The starting design was a 115-residue nanobody (VHH) modelled against a Peptidase M41 domain-containing protein from Flavobacterium. The structures and all changes in binding described here were computed, not measured.

Target sequence: MEIRTDLERVLWHEVGHLCIDLIEIEDSPDFFVDDLWANYHKIAISEYKWEGGVRMLPSIKFDVLLQDDDKTSFALLGLISGCVFQTLFLKDLLKVPGIGFEDCFCVQQKCGGRGDIRSFLGITSLIRRKYGLNKDFIQFSEKELQHIYYDIITKNQEFLGALHSLISRYTAIVYAVYELSENKDEFKYSLKGNDLDSLKEEVFKLMKVTGFYDAVKELKESIKEKMTEVQKSSTSS

Starting nanobody: QLQLVESGGGLVQAGGSMRLSCAASRNITFLLVGWHRQAPGKQRELVAKIVGSFTQYADSVKGRFTISRDNTKNTVYLQMNSLKVEDTAVYYCAALDLGEGEYYWGQGTQVTVSS

Co-folded model of the target and the binder:
Amino acid sequence: MEIRTDLERVLWHEVGHLCIDLIEIEDSPDFFVDDLWANYHKIAISEYKWEGGVRMLPSIKFDVLLQDDDKTSFALLGLISGCVFQTLFLKDLLKVPGIGFEDCFCVQQKCGGRGDIRSFLGITSLIRRKYGLNKDFIQFSEKELQHIYYDIITKNQEFLGALHSLISRYTAIVYAVYELSENKDEFKYSLKGNDLDSLKEEVFKLMKVTGFYDAVKELKESIKEKMTEVQKSSTSS
Amino acid sequence: QLQLVESGGGLVQAGGSMRLSCAASRNITFLLVGWHRQAPGKQRELVAKIVGSFTQYADSVKGRFTISRDNTKNTVYLQMNSLKVEDTAVYYCAALDLGEGEYYWGQGTQVTVSS
Repeated sequence: MEIRTDLERVLWHEVGHLCIDLIEIEDSPDFFVDDLWANYHKIAISEYKWEGGVRMLPSIKFDVLLQDDDKTSFALLGLISGCVFQTLFLKDLLKVPGIGFEDCFCVQQKCGGRGDIRSFLGITSLIRRKYGLNKDFIQFSEKELQHIYYDIITKNQEFLGALHSLISRYTAIVYAVYELSENKDEFKYSLKGNDLDSLKEEVFKLMKVTGFYDAVKELKESIKEKMTEVQKSSTSS
Repeated sequence: QLQLVESGGGLVQAGGSMRLSCAASRNITFLLVGWHRQAPGKQRELVAKIVGSFTQYADSVKGRFTISRDNTKNTVYLQMNSLKVEDTAVYYCAALDLGEGEYYWGQGTQVTVSS
């Protein structure tokens, strides 16, 4: 994969997280997205790695998170969203053959979702242990949620097309800075400041005007309802 | 099609400060913008450039000049401190559109530093 194309893949992953964070922050005014970054590391002559991240401050610890079903449902959705967006880019826009959600976890050290899915499984494991559930009583898996969310996005071609254009433009900025850098072996770039403010504003507006915002909130409420069903079902054991 | 208009030049004493402005006719978010200068009898040289949050400076101005931008005003600034007589030149704003690959130039603004 070309260096610039792999950067765009990472930005698709991180914008996936950003979308969920921006929706959650509307109900949580003390929180803000502090940074979105993309870092490049050369491993060998023909081997490299782009990594990225989105930081929302303050961070929420699991013990606080599990006390609030609304926050937990946002966390679960957020944790699968990077992989879903990355898969959309690779599978639907680039037409890369054989792409699935499992490729997000680790493909040639270019995985952005390993930590995300570990956290997702950690949260669902705590819910199951709290209510005495076994794995066969799972009404809701990360793979099922990924497919549901993916289908929601692919049905909104206006959102997907406009988002592609937007991310391509931010990819051009980061890639231009990479090309100007003196150290091509190690490169770090943060969108903090004006670029991040612009990206947040444009993504949020796009989600609102396309109806994507409301579709995601409906999905988040569905996750919350299924968590409640799991809690109620624990009384049958 | 992009128009660039420089302002803020003039006469200043050595050791003084001055801020140049480059107003763009459209959004600057996806532009690589640079300040260049040309002293009498010399070739035009890059002074500073900005793209995203990344900035780069000529060695002769590092620590004295600061390039910045305000996307809401479509304007790029060059703050010049501790000015020297050697900084006397016509200063030009230039922009590269990262999508098109086209370069655009302003008309320039004179900066004169007197001892």

Residues are numbered sequentially along each chain, without an antibody scheme. The nanobody sat against a largely helical surface. Its CDR1 residue Phe30 rested on target Arg169, Tyr170 and Ile173, its CDR2 residue Phe54 on target Val177 and Leu180, and its CDR3 residue Leu98 on target Ala172, Ile173 and Ala176. Binder Ser53 hydrogen-bonded through its backbone to target Tyr189 and also bonded to the backbone of target Ser190. In the framework, Arg69 formed a backbone hydrogen bond to target Asn194 and a salt bridge with target Asp195. This design was the first baseline, the running best against which each trial was compared.

## Trial 1: G52K

G52K, in CDR2, was predicted to impair binding and was not kept. The glycine had only grazed target Ile173, Tyr189 and Asp195, and the lysine variant could not be placed reliably. Despite the nearby aspartate, a long charged side chain may have suited this partly hydrophobic patch poorly.

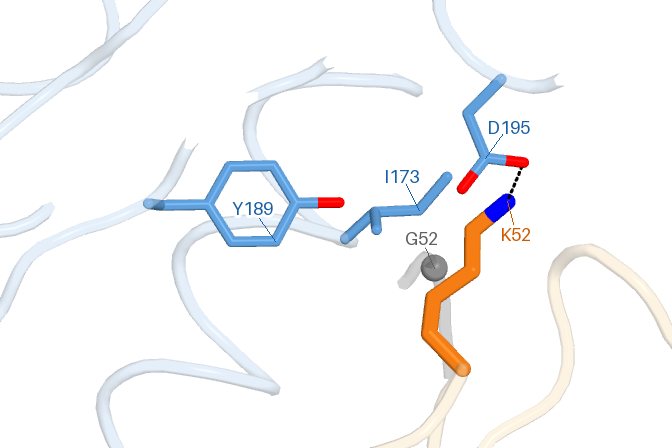
G52K with target Ile173, Tyr189 and Asp195, showing the old residue in gray, the new one in orange and target residues in blue. These views use one predicted model apiece and draw its polar contacts as dashes; the text goes by what most predictions agree on, which may be fewer bonds.

## Trial 2: T29R/F30M

The CDR1 pair T29R/F30M gave a predicted loss and was set aside. Binder Thr29 had lightly touched target Tyr170, Ile173, Asp195 and Ser198, while binder Phe30 lay against target Arg169, Tyr170 and Ile173. No dependable pose emerged. Removing the aromatic ring was a plausible cause, but the edits were not separated.

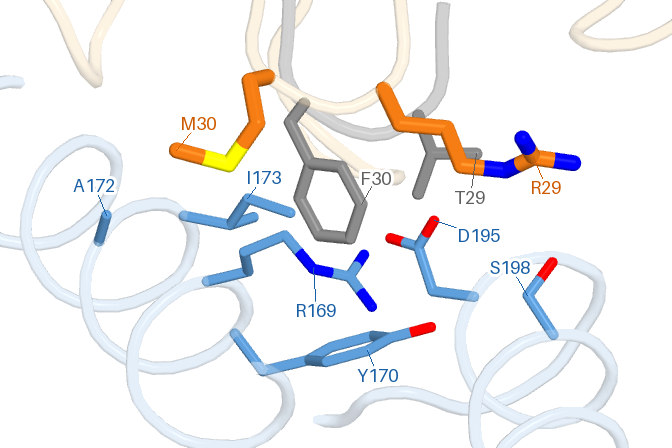
T29R/F30M with target Arg169, Tyr170, Ile173, Asp195 and Ser198.

## Trial 3: T29R/L31Y

T29R/L31Y was predicted to stabilize the complex and became the baseline. In place of threonine's glancing contacts, binder Arg29 packed against target Ser198 and hydrogen-bonded to it. CDR1 position 31 made no persistent target contact as either leucine or tyrosine. Arginine's reach offered a possible explanation, although the gain belonged to the pair.

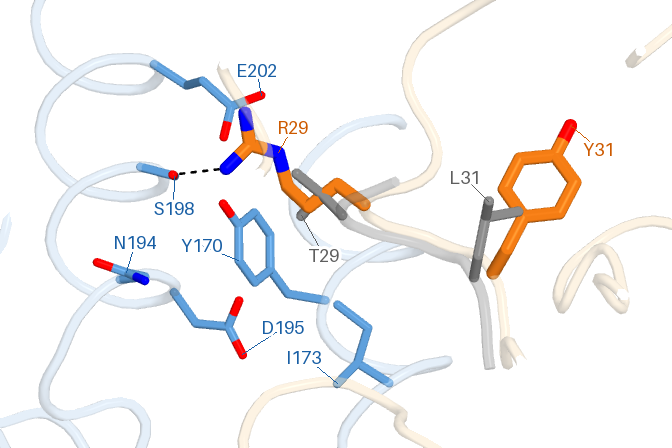
T29R/L31Y with target Tyr170, Asp195, Ser198 and Glu202.

## Trial 4: S53K

With S53K, the nanobody was predicted to bind more weakly, so serine stayed. This CDR2 serine had hydrogen-bonded to target Tyr189 through both backbone and side chain, whereas the variant's position was uncertain. Lysine was probably too long to reproduce the close fit of a small hydroxyl group.

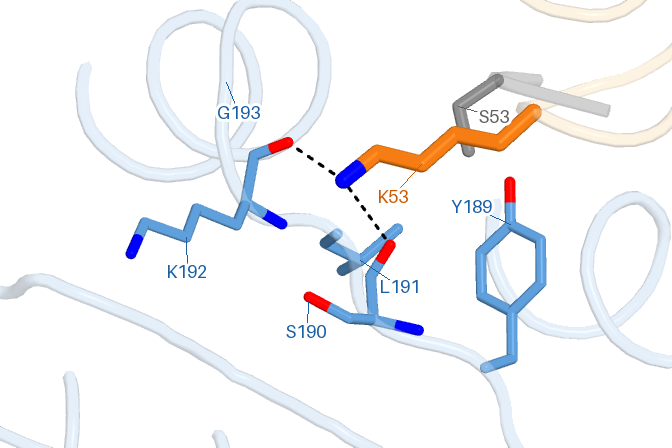
S53K beside target Tyr189, Ser190, Leu191 and Lys192.

## Trial 5: F30D

F30D produced a large predicted loss and was discarded. The binder's phenyl ring had covered target Arg169, Tyr170 and Ile173, and with aspartate no convincing complex was found. Any attraction to the target arginine apparently could not offset lost packing and the cost of placing a carboxylate against nonpolar atoms.

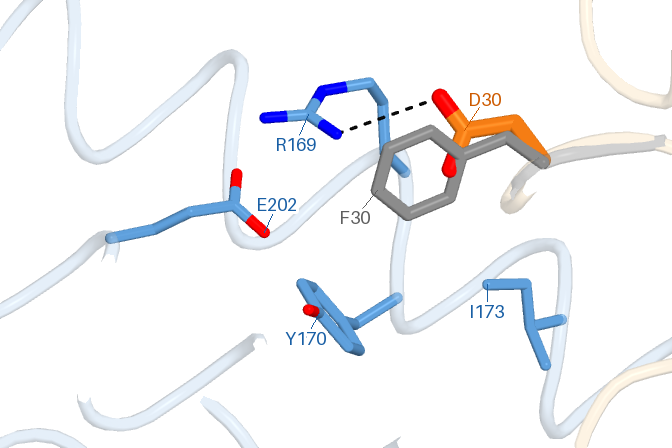
F30D with target Arg169, Tyr170, Ile173 and Glu202.

## Trial 6: R29T/V51F

R29T/V51F was predicted to destabilize the complex severely, leaving the baseline unchanged. The edits replaced both the arginine that bonded to target Ser198 and the CDR2 valine that leaned on target Ile173. New contacts could not be assigned with confidence. A lost hydrogen bond, crowding by the ring, or both could have been responsible.

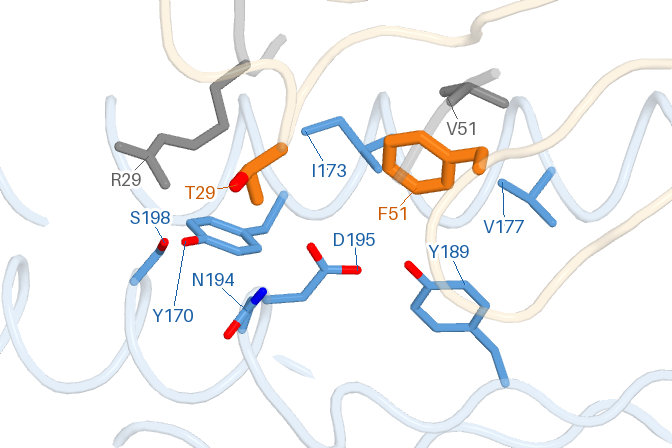
R29T/V51F with target Tyr170, Ile173, Val177 and Ser198.

## Trial 7: V51D/S53G

The V51D/S53G variant was expected to be a much weaker binder and was dropped. Binder Val51 had contacted target Ile173, and binder Ser53 had bonded to target Tyr189, but the variant had no well-defined placement. Aspartate brought charge to a hydrophobic contact, while glycine removed a hydroxyl and may have loosened CDR2. Their separate effects were unknown.

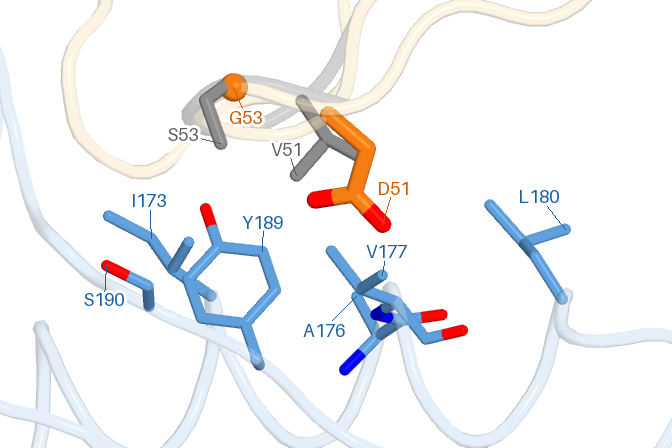
V51D/S53G laid onto the baseline's pose, with target Ile173, Val177, Tyr189 and Ser190.

## Trial 8: F54I

F54I was predicted to impair binding greatly, and phenylalanine was retained. Its ring had lain across target Val177 and Leu180, whereas the isoleucine variant could not be docked with confidence. Hydrophobicity alone seemed insufficient at this CDR2 position, perhaps because a shorter, branched side chain could not span the same surface.

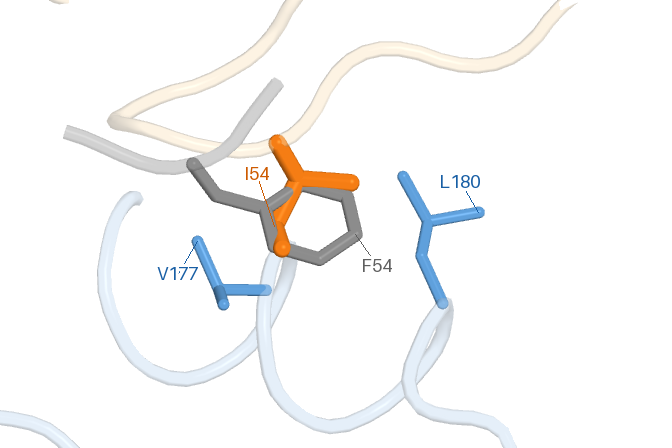
F54I with target Val177 and Leu180.

## Trial 9: R29W

R29W led to a large predicted loss and was not adopted. Binder Arg29 had provided packing and a hydrogen bond at target Ser198, and no trustworthy arrangement was obtained with tryptophan. A rigid, bulky indole was probably a poor substitute for a flexible chain with a charged tip.

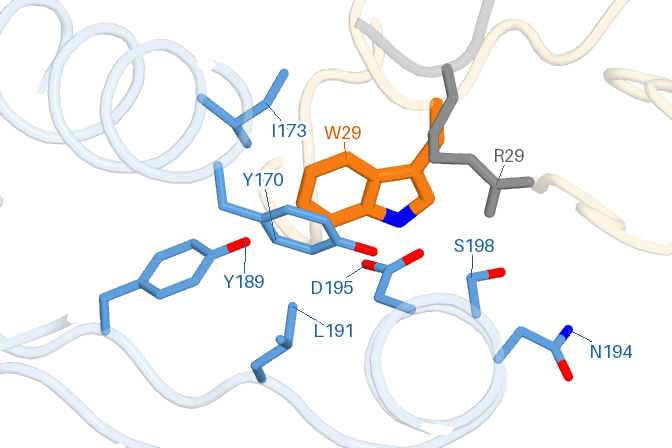
R29W with target Tyr170, Ile173, Asp195 and Ser198.

## Trial 10: V51Y

The nanobody carrying V51Y was predicted to bind far more weakly, so valine remained. The compact valine had fitted against target Ile173, while tyrosine left the binding mode unresolved. This suggested too little room for an aromatic ring against the target helix, consistent with the earlier pair containing V51F.

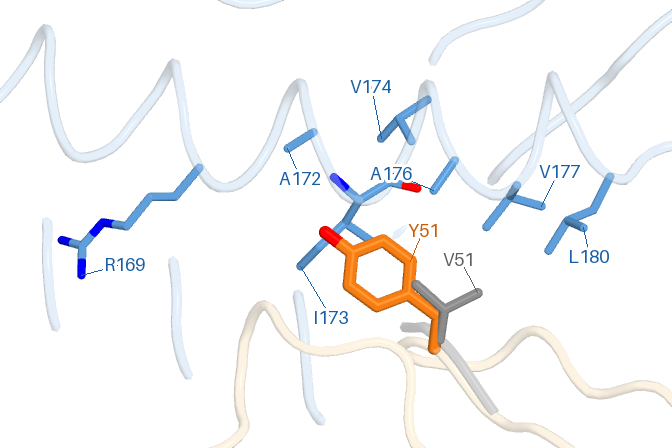
V51Y laid onto the baseline's pose, with target Ile173, Ala176, Val177 and Leu180.

## Trial 11: G52F

G52F was predicted to improve binding greatly and joined T29R/L31Y in the baseline. Where glycine had only skimmed the surface, binder Phe52 packed against target Tyr170, Ile173, Leu191 and Asp195. The ring appeared to fill a mostly hydrophobic space between the target's helices and a neighbouring strand.

Other contacts shifted as well. Binder Arg29 left target Ser198 and hydrogen-bonded to target Tyr170, and binder Leu32 came to rest on target Leu180. Binder Ser53 lost its backbone bond to target Tyr189 and gained a hydrogen bond to target Asp195. These rearrangements may have contributed to the gain.

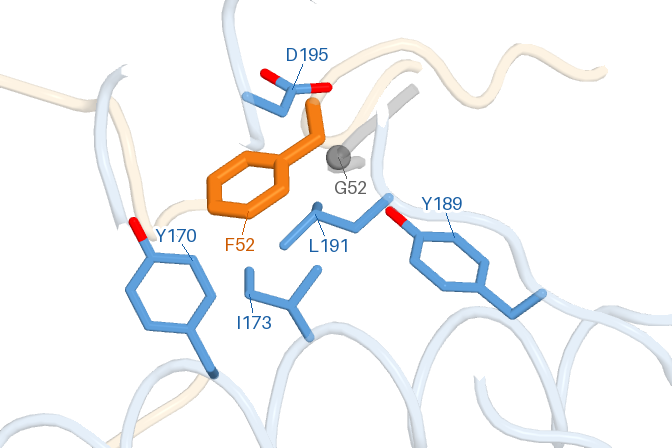
G52F with target Tyr170, Ile173, Tyr189, Leu191 and Asp195.

## Trial 12: V33M

V33M left predicted binding essentially unchanged and was not carried forward. Neither valine nor methionine at this CDR1 position maintained contact with the target, which probably explained why the longer side chain made little difference.

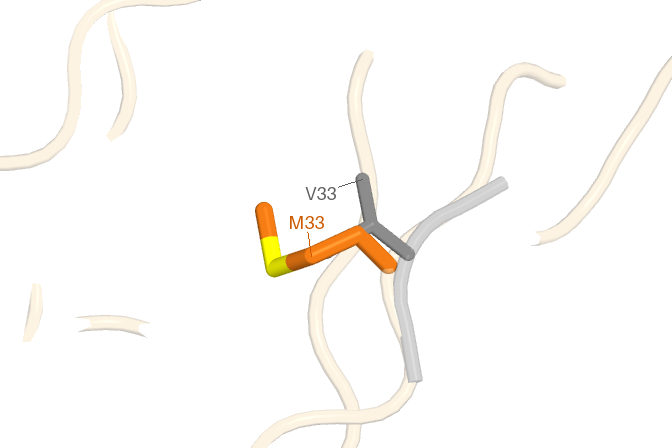
V33M, with no target residue close enough to be drawn.

## Trial 13: F30W/V51Y

F30W/V51Y was predicted to destabilize the complex markedly and was rejected. Binder Phe30 and Val51 had both pressed on target Ile173, with the ring also meeting target Arg169 and Tyr170. Enlarging both left no reliable model of the interface. Because V51Y alone had caused a large predicted loss on the previous baseline, the result said little about tryptophan at position 30.

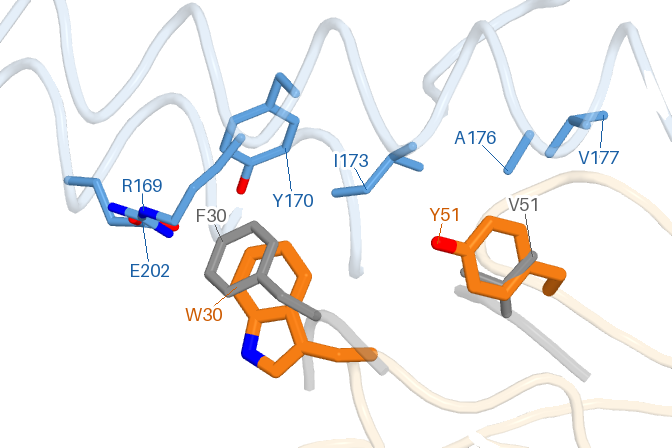
F30W/V51Y with target Arg169, Tyr170, Ile173 and Val177.

## Trial 14: R29T

The reversion R29T was expected to yield a weaker binder, and arginine was kept. In this baseline, binder Arg29 hydrogen-bonded to target Tyr170 and formed a salt bridge with target Glu202, whereas threonine merely brushed target Ile173. The single edit isolated the arginine's value, which likely came from its length and positive charge.

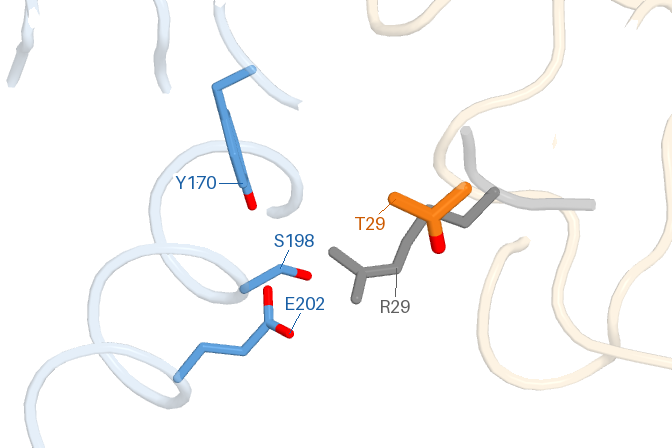
R29T with target Tyr170, Ser198 and Glu202.

## Trial 15: F52N

F52N resulted in a predicted loss, so the baseline stood. Asparagine still contacted target Ile173 and Asp195 and added a hydrogen bond to target Tyr189, while binder Arg69 regained its salt bridge with target Asp195. However, the ring's packing against target Tyr170 and Leu191 disappeared. The added polar contacts apparently did not compensate for that nonpolar burial.

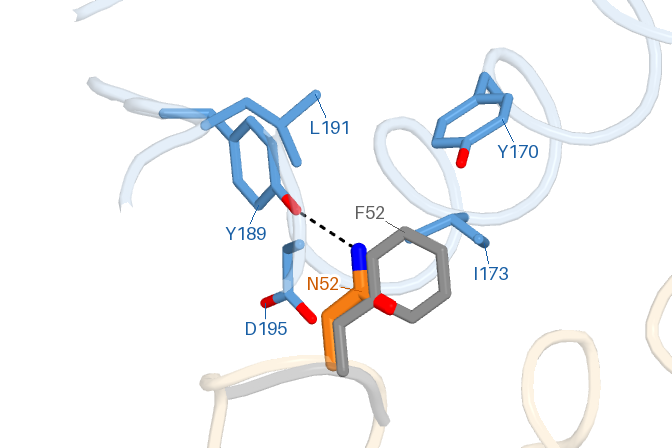
F52N with target Tyr170, Ile173, Tyr189, Leu191 and Asp195.

## Trial 16: Q56L

With Q56L, the nanobody was predicted to bind more tightly, and the edit was kept. The CDR2 glutamine had hydrogen-bonded to the backbone of target Leu180, whereas leucine made only marginal contact with that residue. The contacts did not explain the gain.

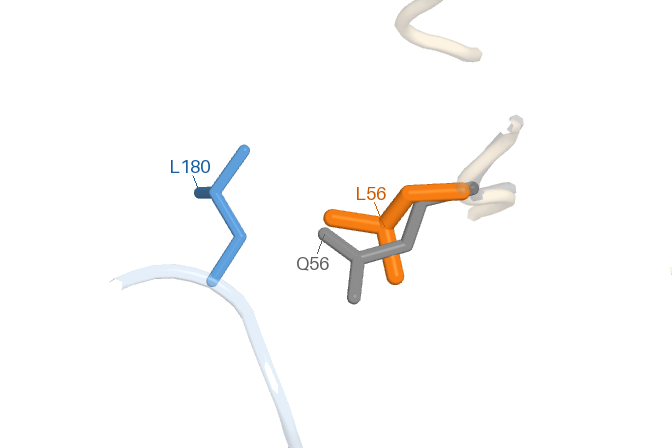
Q56L beside target Leu180.

## The final design and the target's preferences

The best design carried T29R/L31Y/G52F/Q56L. It was expected to be a much stronger binder than the starting nanobody, and its interface was modelled with moderate confidence.

Final nanobody: QLQLVESGGGLVQAGGSMRLSCAASRNIRFYLVGWHRQAPGKQRELVAKIVFSFTLYADSVKGRFTISRDNTKNTVYLQMNSLKVEDTAVYYCAALDLGEGEYYWGQGTQVTVSS

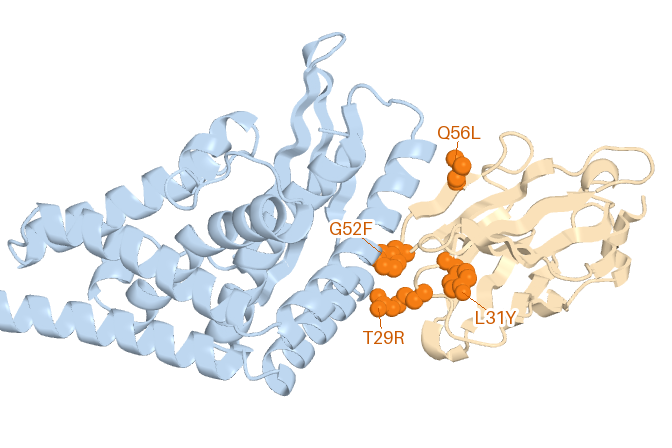
The whole final complex, with the target in pale blue, the binder in pale orange and side chains that differ from the start as orange spheres.

The predictions favored close hydrophobic coverage of the target helix around Ile173. On the binder, this meant phenylalanine at position 30 against target Arg169, Tyr170 and Ile173, at position 52 reaching across to target Leu191, and at position 54 over target Val177 and Leu180. A compact valine suited binder position 51. Binder Leu32 and Leu98 completed the packing but were never varied. Leucine was preferred to glutamine at position 56 for unclear reasons, and the contribution of binder Tyr31 was not isolated.

Around this core, the predictions favored a long, positively charged arginine at binder position 29, facing target Tyr170 and Glu202, and a small hydrogen-bonding serine at position 53, near target Asp195. The binder residues they argued against were threonine or tryptophan at 29, aspartate at 30, a bulky ring at 51, lysine or asparagine at 52, lysine at 53 and isoleucine at 54. Overall, they favored aromatic bulk where space appeared to be open, with charged groups kept to the edge of the hydrophobic patch.